The starting design is a nanobody that meets its target, a rhodanese-related sulfurtransferase from Cetobacterium, with its three CDR loops and one face of its framework. Interface scores from predicted structures underlie every statement about binding here, so neither structures nor outcomes are measured.

Target sequence: MIIEIGKEKALELLNNHQIMVIDARSAEEVEESETLTEDTINLTTEDKNHFDMMVNMLPKDVEYLIYSNNGISSLRLARTLEELGFERIYNLTDGIENFNVEMGS

Starting nanobody: QVQLQESGGGLVQAGGSLRLSCAASGSDFSIKRMGWYRQAPGKLRELVAAIRSDDSTSYADSVKGRFTISRDNAKNTVYLQMNSLKAEDTAVYYCNAFVSSLRYTSPYWGQGTQVTVSS

In silico complex, binder last:
Amino acid sequence: MIIEIGKEKALELLNNHQIMVIDARSAEEVEESETLTEDTINLTTEDKNHFDMMVNMLPKDVEYLIYSNNGISSLRLARTLEELGFERIYNLTDGIENFNVEMGS
Amino acid sequence: QVQLQESGGGLVQAGGSLRLSCAASGSDFSIKRMGWYRQAPGKLRELVAAIRSDDSTSYADSVKGRFTISRDNAKNTVYLQMNSLKAEDTAVYYCNAFVSSLRYTSPYWGQGTQVTVSS
């Protein structure tokens, strides 16, 4: 099940539920940018060997918050994970770009 | 690769205490976070407690004040002291570690240990 969410719901999940967080951006983008949390996991289909390894390691019965720059590639990743049996995925609709700007960094 | 080994689960009466341990072993690695998740039958796996490399901690609301997470960096081991146990704490408890390797952070999971709280 994929649930599209905005910033307020994402903050609730981060602060109150300590949700597991996936960054769907490329490894290069993550290395050069801030992530949503210190515990954020990077997962992208661009690195197939890493993707396959991670999908085998990630529990499918845990809630995930998934994001990208603007919510588009993360929604695509969320759909792929749902097809692989991941039970509950929240997608940050407007991505980290809108999230960080409103926070005032 | 990293392997996680849990111990300390078992049967305990309500109001009692248990201490879980999880040791990390394997190749050279950098642990960013260790913690505990739990799963009751028919439910999603939920975070119980976590401790990061800077010693900051996080707890689920349902366990605050009753559970304490700690670690021994020399042994790459995390502990969960569970006090004032209740029937709703009955679950399989999974050790979890977030490990930095090369350009990625990867989560690792233990096999789980059963905790049963009888009333």
């Amino acid at each position: 099940m994929i649930i599209e969410i905005g910033k307020e719901k994402a903050l609730e999940l981060l602060n109150n539920h300590q949700i597991m967080v996936i960054d769907a951006r490329s490894a290069e983008e993550v290395e050069e940018s801030e992530t949503l949390t210190e515990d954020t996991i990077n997962l992208t289909t661009e690195d197939k060997n890493h993707f396959d390894m991670m999908v085998n390691m990630l529990p499918k019965d845990v809630e995930y918050l998934i994001y990208s720059n603007n919510g588009i590639s993360s929604l695509r990743l969320a759909r792929t994970l749902e097809e692989l049996g991941f039970e509950r995925i929240y997608n940050l609709t407007d991505g980290i770009e809108n999230f960080n700007v409103e926070m005032g960094s | 690769q990293v392997q996680l080994q849990e111990s300390g689960g078992g049967l305990v009466q309500a109001g009692g205490s248990l201490r879980l341990s999880c040791a990390a072993s394997g190749s050279d690695f950098s642990i960013k976070r260790m913690g505990w998740y739990r799963q009751a039958p028919g439910k999603l796996r939920e975070l119980v407690a976590a401790i990061r490399s800077d010693d900051s901690t996080s707890y689920a609301d349902s366990v605050k004040g009753r559970f304490t997470i700690s670690r021994d960096n020399a042994k790459n081991t995390v502990y969960l002291q569970m006090n004032s146990l209740k029937a709703e704490d009955t679950a399989v408890y999974y050790c979890n570690a977030f490990v930095s390797s090369l350009r990625y952070t990867s989560p690792y999971w233990g096999q789980g240990t059963q905790v049963t709280v009888s009333s």

Residues are numbered sequentially along each chain, not by an antibody scheme. The binder's Lys32 (CDR1) hydrogen-bonds to the backbone of target Glu38, while its Arg33 (CDR1) and Arg52 (CDR2) form salt bridges with target Asp39. In CDR3, Phe98, Pro107 and Tyr108 cover a nonpolar surface made of target Met20, Ile41, Met54, Met57 and Leu58. Arg103 pairs with target Glu28 and Glu31, and Tyr104 lies against target Ala27, Asn42 and His50. Framework residues Gln39, Leu44 and Arg45 gather around target Asp61.

Each variant is compared with the template, the best design up to that point.

## Variant 1: positions 56 and 58

After mutation of serine 56 to arginine and serine 58 to isoleucine, both in CDR2, binding is predicted to improve. Ser56 has no stable partner, whereas Arg56 forms a salt bridge with target Glu38. Position 58 trades contact with target Gln18 for contact with His17, and the binder's Pro107 gains target Met20. Added positive charge plausibly suits the acidic Glu38–Asp39 loop, though the mutations share the credit. This variant becomes the template.

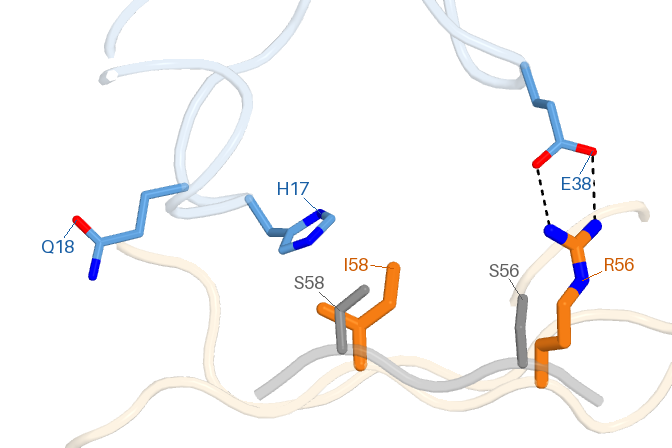
Serine 56 to arginine and serine 58 to isoleucine near target His17, Gln18 and Glu38, with old side chains gray, new ones orange and target residues blue. Each close-up shows one of several predicted models, with close polar atoms joined by dashes; the text counts only contacts that most of the models share.

## Variant 2: position 58

Were the binder to take on isoleucine 58 to asparagine, the expected result would be essentially no change in binding. Ile58 rests against target His17, while Asn58 touches and hydrogen-bonds to target Gln18. One modest contact appears to stand in for another, and the template is kept.

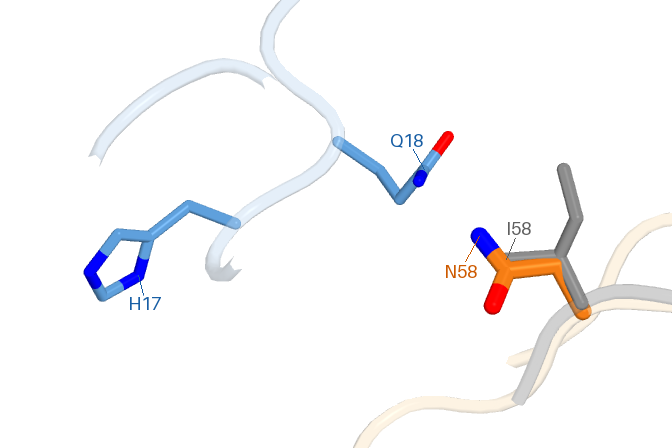
Isoleucine 58 to asparagine, with target His17 and Gln18.

## Variant 3: position 33

Arginine 33 to lysine ties with the template in predicted binding. Both side chains lie against target Asp39 and form a salt bridge with it, which suggests that either long, positively charged residue serves. Arg33 stays.

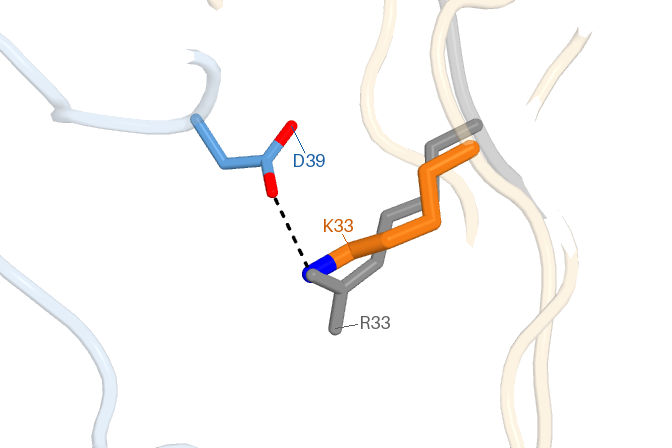
Arginine 33 to lysine, with target Asp39.

## Variant 4: positions 52 and 103

With arginine 52 to asparagine and arginine 103 to tyrosine, predicted binding deteriorates sharply. In the template, Arg52 forms salt bridges with target Glu38 and Asp39, and Arg103 with target Glu28 and Glu31. The variant cannot be placed reliably on the target, so its contacts are unknown. Removing positive charge from both acidic sites is a likely cause, but this comparison cannot divide the blame. Neither mutation is kept.

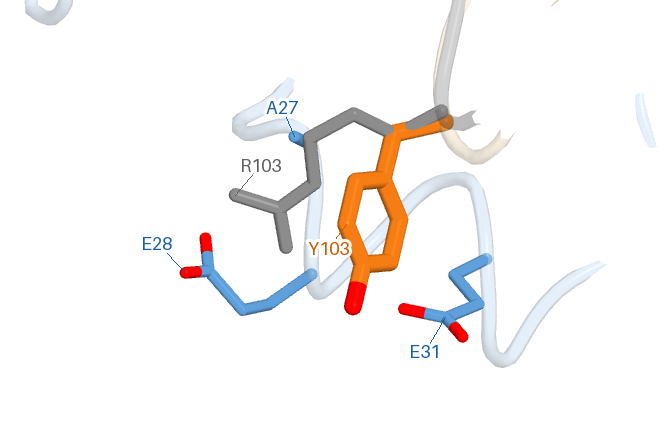
Arginine 103 to tyrosine, with target Ala27, Glu28 and Glu31.

## Variant 5: positions 32 and 103

Introducing lysine 32 to arginine and arginine 103 to glycine would leave predicted binding about the same. Arg32 preserves the hydrogen bond to the backbone of target Glu38. Gly103 gives up the salt bridges to target Glu28 and Glu31, and the binder's Arg33 and Tyr104 lose some packing. Those bridges may therefore be worth little, as is common for ion pairs exposed to water, and suspicion in variant 4 shifts toward the loss of Arg52. The template stands.

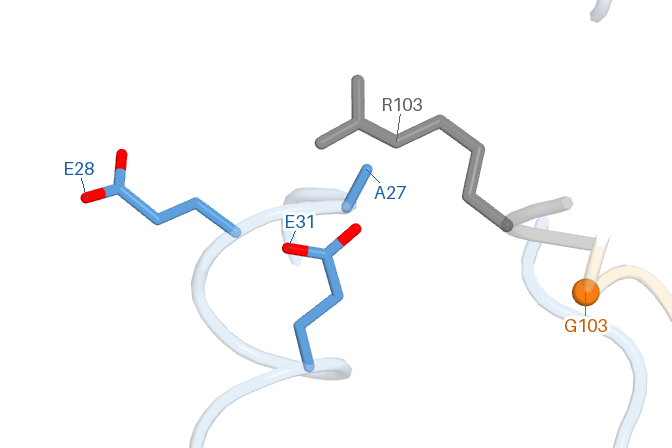
Arginine 103 to glycine, with target Ala27, Glu28 and Glu31.

## Variant 6: positions 56 and 108

When arginine 56 to leucine and tyrosine 108 to phenylalanine are set against the template, the predicted advantage goes to the template. Phe108 meets target Met57 just as Tyr108 does. Leu56, however, loses the salt bridge to target Glu38 and finds no replacement. The binder's Arg52 also loses its packing with Glu38 and its bridge to Asp39, while Ser106 gains target Met54. A weaker hold on the acidic loop is the likelier explanation, although neither mutation is tested alone. Both are discarded.

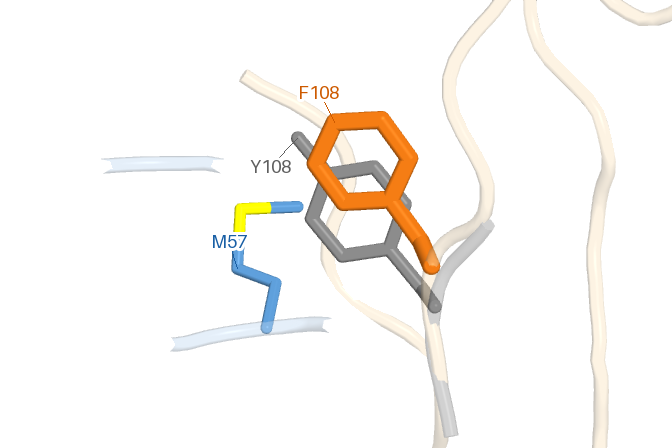
Tyrosine 108 to phenylalanine, with target Met57.

## Variant 7: positions 98 and 103

Binding after phenylalanine 98 to histidine and arginine 103 to histidine is computed to deteriorate. His98 retains the contacts with target Met20, Asp39 and Ile41 and adds a hydrogen bond to the Asp39 backbone, but it sets a polar ring against nonpolar side chains. His103 replaces the salt bridges with packing and a hydrogen bond to target Glu31.

The effects spread to the acidic loop. The binder's Lys32 loses its hydrogen bond, Arg52 its bridge to Asp39 and Arg56 its bridge to Glu38, while the binder's Asp54 comes near the like-charged Glu38. The new hydrogen bonds apparently fail to offset this disturbance, and the template is retained.

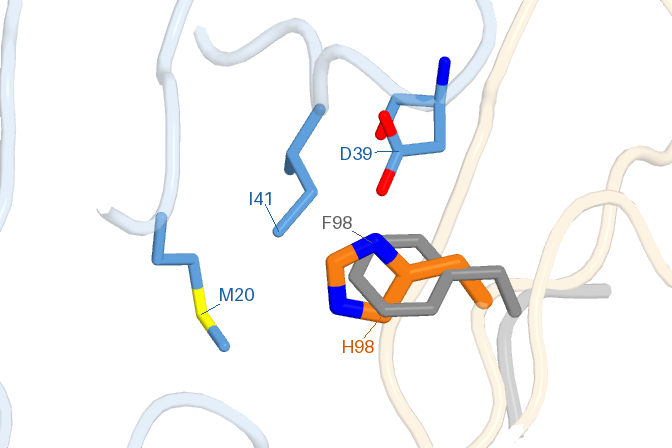
Phenylalanine 98 to histidine, with target Met20, Asp39 and Ile41.

## Variant 8: positions 58 and 103

If the binder took on isoleucine 58 to valine and arginine 103 to tryptophan, little change in binding would be expected. The smaller Val58 still reaches target His17. Trp103 leans against target Glu31 without salt bridges, and Arg33 and Tyr104 lose the same packing as in variant 5. Position 103 again seems able to do without its charge. Neither mutation is adopted.

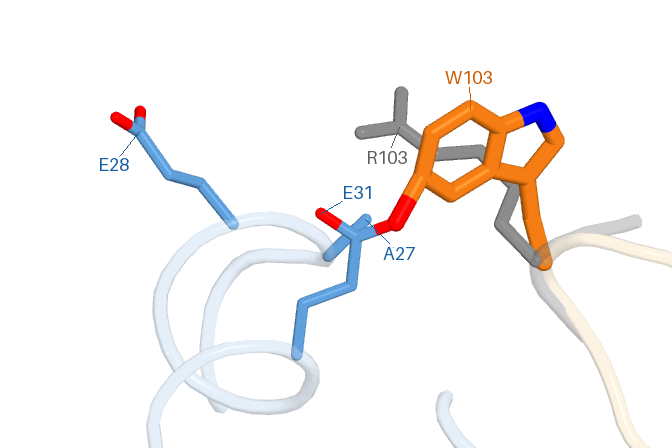
Arginine 103 to tryptophan, with target Ala27, Glu28 and Glu31.

## Variant 9: positions 103 and 105

Arginine 103 to glycine with threonine 105 to methionine has the advantage over the template in predicted binding. Gly103 makes no lasting contact. Thr105 only grazes target Thr40, Ile41 and Met54, and Met105 extends this light touch to Glu38 and Asp39. Meanwhile the binder's Lys32 loses its hydrogen bond, and Arg33 and Tyr104 lose some packing.

These contacts do not explain the gain. The tie in variant 5, which also carries Gly103, hints at a role for methionine, but Met105 is never tried alone. The pair enters the template together.

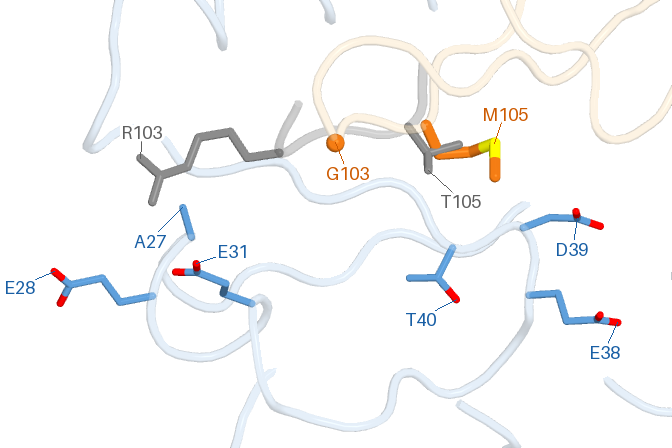
Arginine 103 to glycine and threonine 105 to methionine, with target Ala27, Glu28, Glu31, Glu38, Asp39 and Thr40.

## Variant 10: position 104

Predicted binding remains comparable after tyrosine 104 to leucine. Tyr104 lies against His50 on a target helix, which Leu104 merely brushes. The ring's contact seems to contribute little in this template, which is left unchanged.

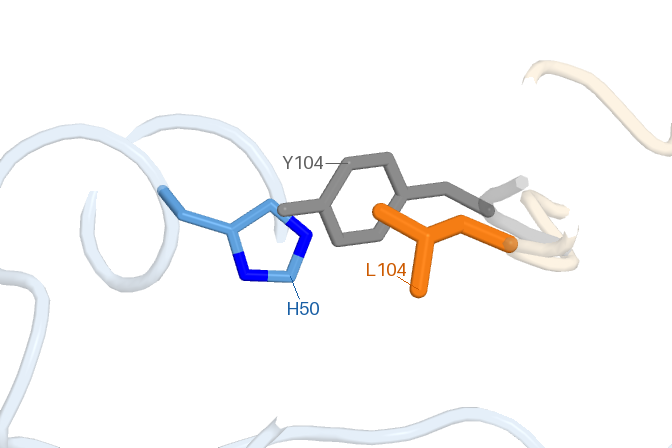
Tyrosine 104 to leucine, with target His50.

## Variant 11: position 107

Were proline 107 changed to leucine, the predicted result would be a large loss of binding. Leu107 meets the same target residues, Met20, Ile41 and Leu58, so the local contacts do not account for it. Elsewhere, the binder's Leu44 loses target Glu87 and Arg88, and Arg45 loses its packing with Asp61, while Arg33, Tyr37 and Leu47 gain contacts. Proline restricts the backbone, and a more flexible, bulkier replacement may alter CDR3 enough to shift how the nanobody sits. Pro107 stays.

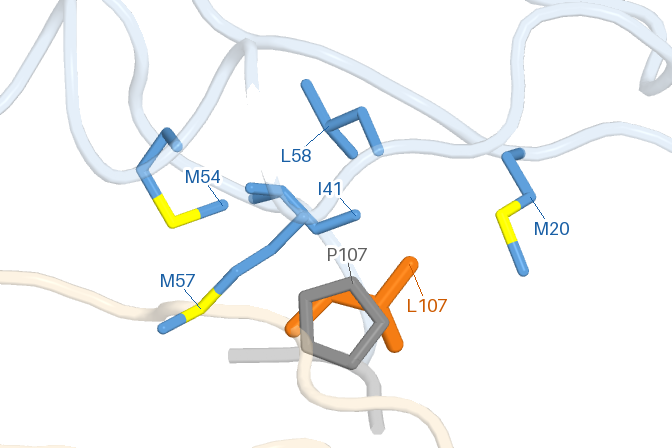
Proline 107 to leucine, with target Met20, Ile41, Met54, Met57 and Leu58.

## Variant 12: position 58

Isoleucine 58 to asparagine, now compared with the template carrying Gly103 and Met105, gives a tie in modelled binding. Here Ile58 has no consistent partner, and Asn58 touches target Gln18. As in variant 2, the position appears tolerant, and isoleucine is kept.

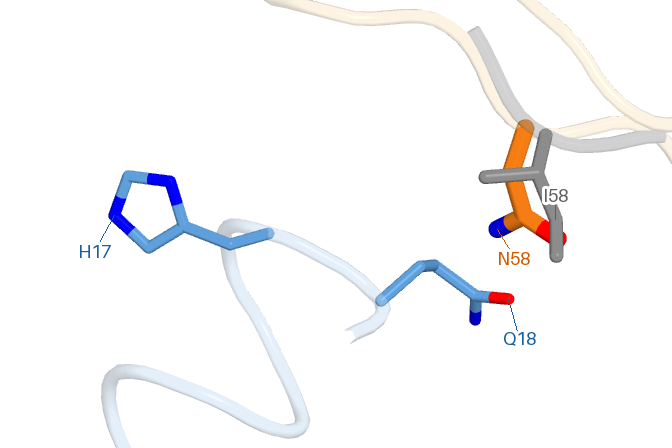
Isoleucine 58 to asparagine, with target His17 and Gln18.

## Variant 13: position 106

After serine 106 to tyrosine, binding is predicted to improve. Ser106 reaches only target Met57, whereas Tyr106 spreads across His50, Met53, Met54 and Met57 on one face of a target helix. The binder's neighboring Pro107 shifts from target Met20 and Leu58 to Met54. Flexible methionine side chains fit well around aromatic rings, so covering this nonpolar patch probably supplies the gain. The mutation is made alone and can take the credit. Tyr106 joins the template.

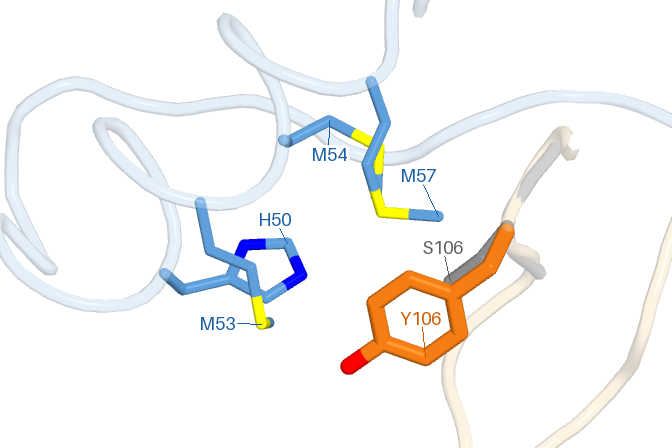
Serine 106 to tyrosine, with target His50, Met53, Met54 and Met57.

## Variant 14: positions 55 and 104

Taking on aspartate 55 to glycine and tyrosine 104 to leucine would bring no clear change in predicted binding. Position 55, in CDR2, holds no stable contact in either form. Leu104 exchanges the tyrosine's packing against target His50 for glancing contact with Asn42 and His50. Neither site seems to bear much load, and the template remains.

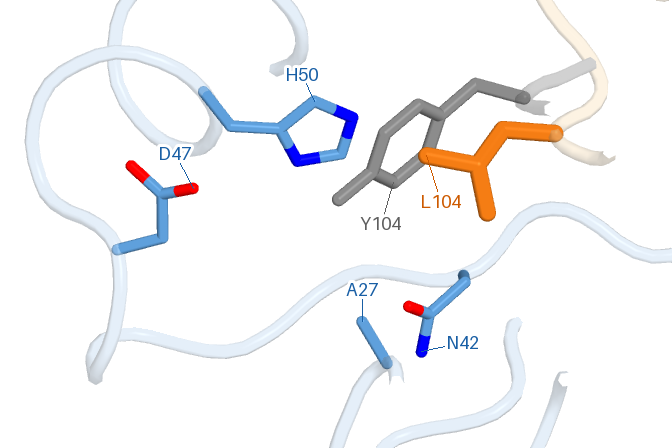
Tyrosine 104 to leucine, with target Ala27, Asn42, Asp47 and His50.

## Variant 15: positions 28 and 104

Aspartate 28 to threonine with tyrosine 104 to leucine draws level with the template in computed binding. The binder's position 28, in CDR1, does not engage the target before or after, and Leu104 here rests against target His50 as tyrosine does. Removing a negative charge that has no partner brings no evident benefit, and neither mutation is carried forward.

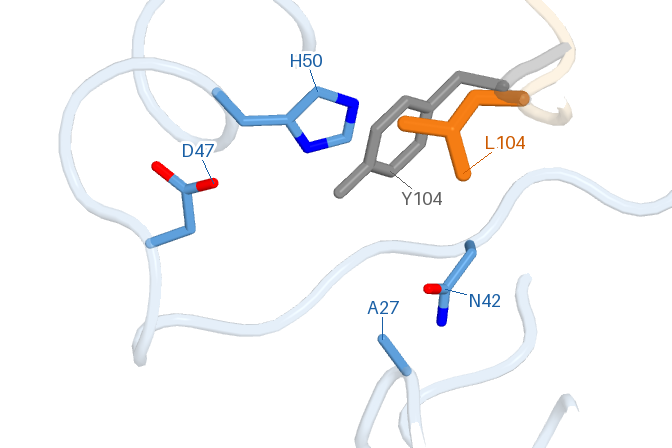
Tyrosine 104 to leucine, shown beside target Ala27, Asn42, Asp47 and His50.

## Variant 16: position 104

With tyrosine 104 to leucine alone in the Tyr106 template, predicted binding remains comparable. Leu104 only skims target Asn42 and His50, where Tyr104 sits firmly against His50. This agrees with variants 10, 14 and 15 that an aromatic ring is optional here. Tyr104 is retained.

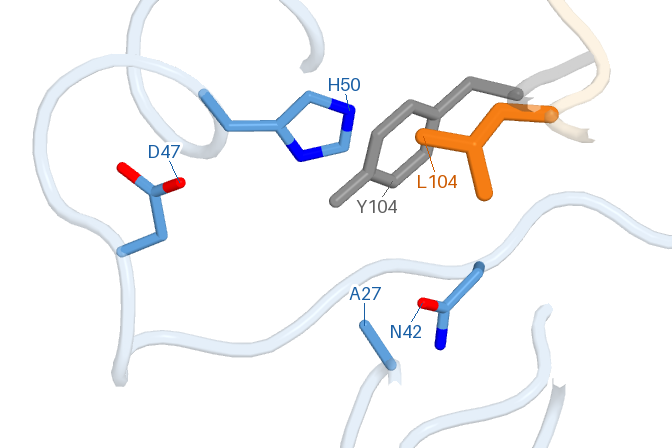
Tyrosine 104 to leucine, drawn with target Ala27, Asn42, Asp47 and His50.

## What the target asks of a binder

The best design is variant 13, which differs from the start by Arg56, Ile58, Gly103, Met105 and Tyr106. Its interface is modelled with confidence, and its predicted binding is far better than that of the starting nanobody.

Final nanobody: QVQLQESGGGLVQAGGSLRLSCAASGSDFSIKRMGWYRQAPGKLRELVAAIRSDDRTIYADSVKGRFTISRDNAKNTVYLQMNSLKAEDTAVYYCNAFVSSLGYMYPYWGQGTQVTVSS

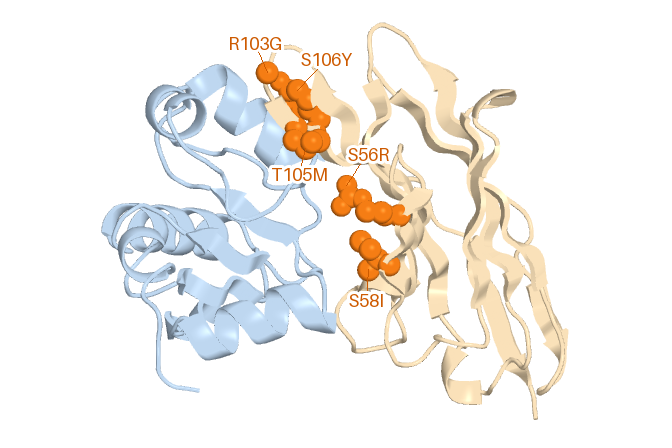
The final complex, with the target pale blue, the binder pale orange and the side chains that differ from the start as orange spheres.

The predictions favor positive charge facing target Glu38 and Asp39, supplied by the binder's Arg33, Arg52 and Arg56, with lysine an acceptable substitute at 33. They also favor nonpolar cover from CDR3, most clearly Tyr106 on the target's methionine-rich helix, alongside Phe98 against target Met20 and Ile41, Pro107 against Ile41 and Met54, and Tyr108 against Met57. Met105 with Gly103 is favored as a pair, for reasons the contacts leave open.

The framework completes the modelled interface, with Gln39, Leu44 and Arg45 around target Asp61 and Trp109 against target Met20 and Pro59, though no variant tests these positions. Binder positions 58, 103 and 104 accept varied side chains, and salt bridges to target Glu28 and Glu31 appear dispensable.

The predictions argue most directly against replacing Pro107 with leucine. With less certainty, because each comes paired with another mutation, they also argue against removing the charge at 52 or 56 and against placing a polar ring at 98.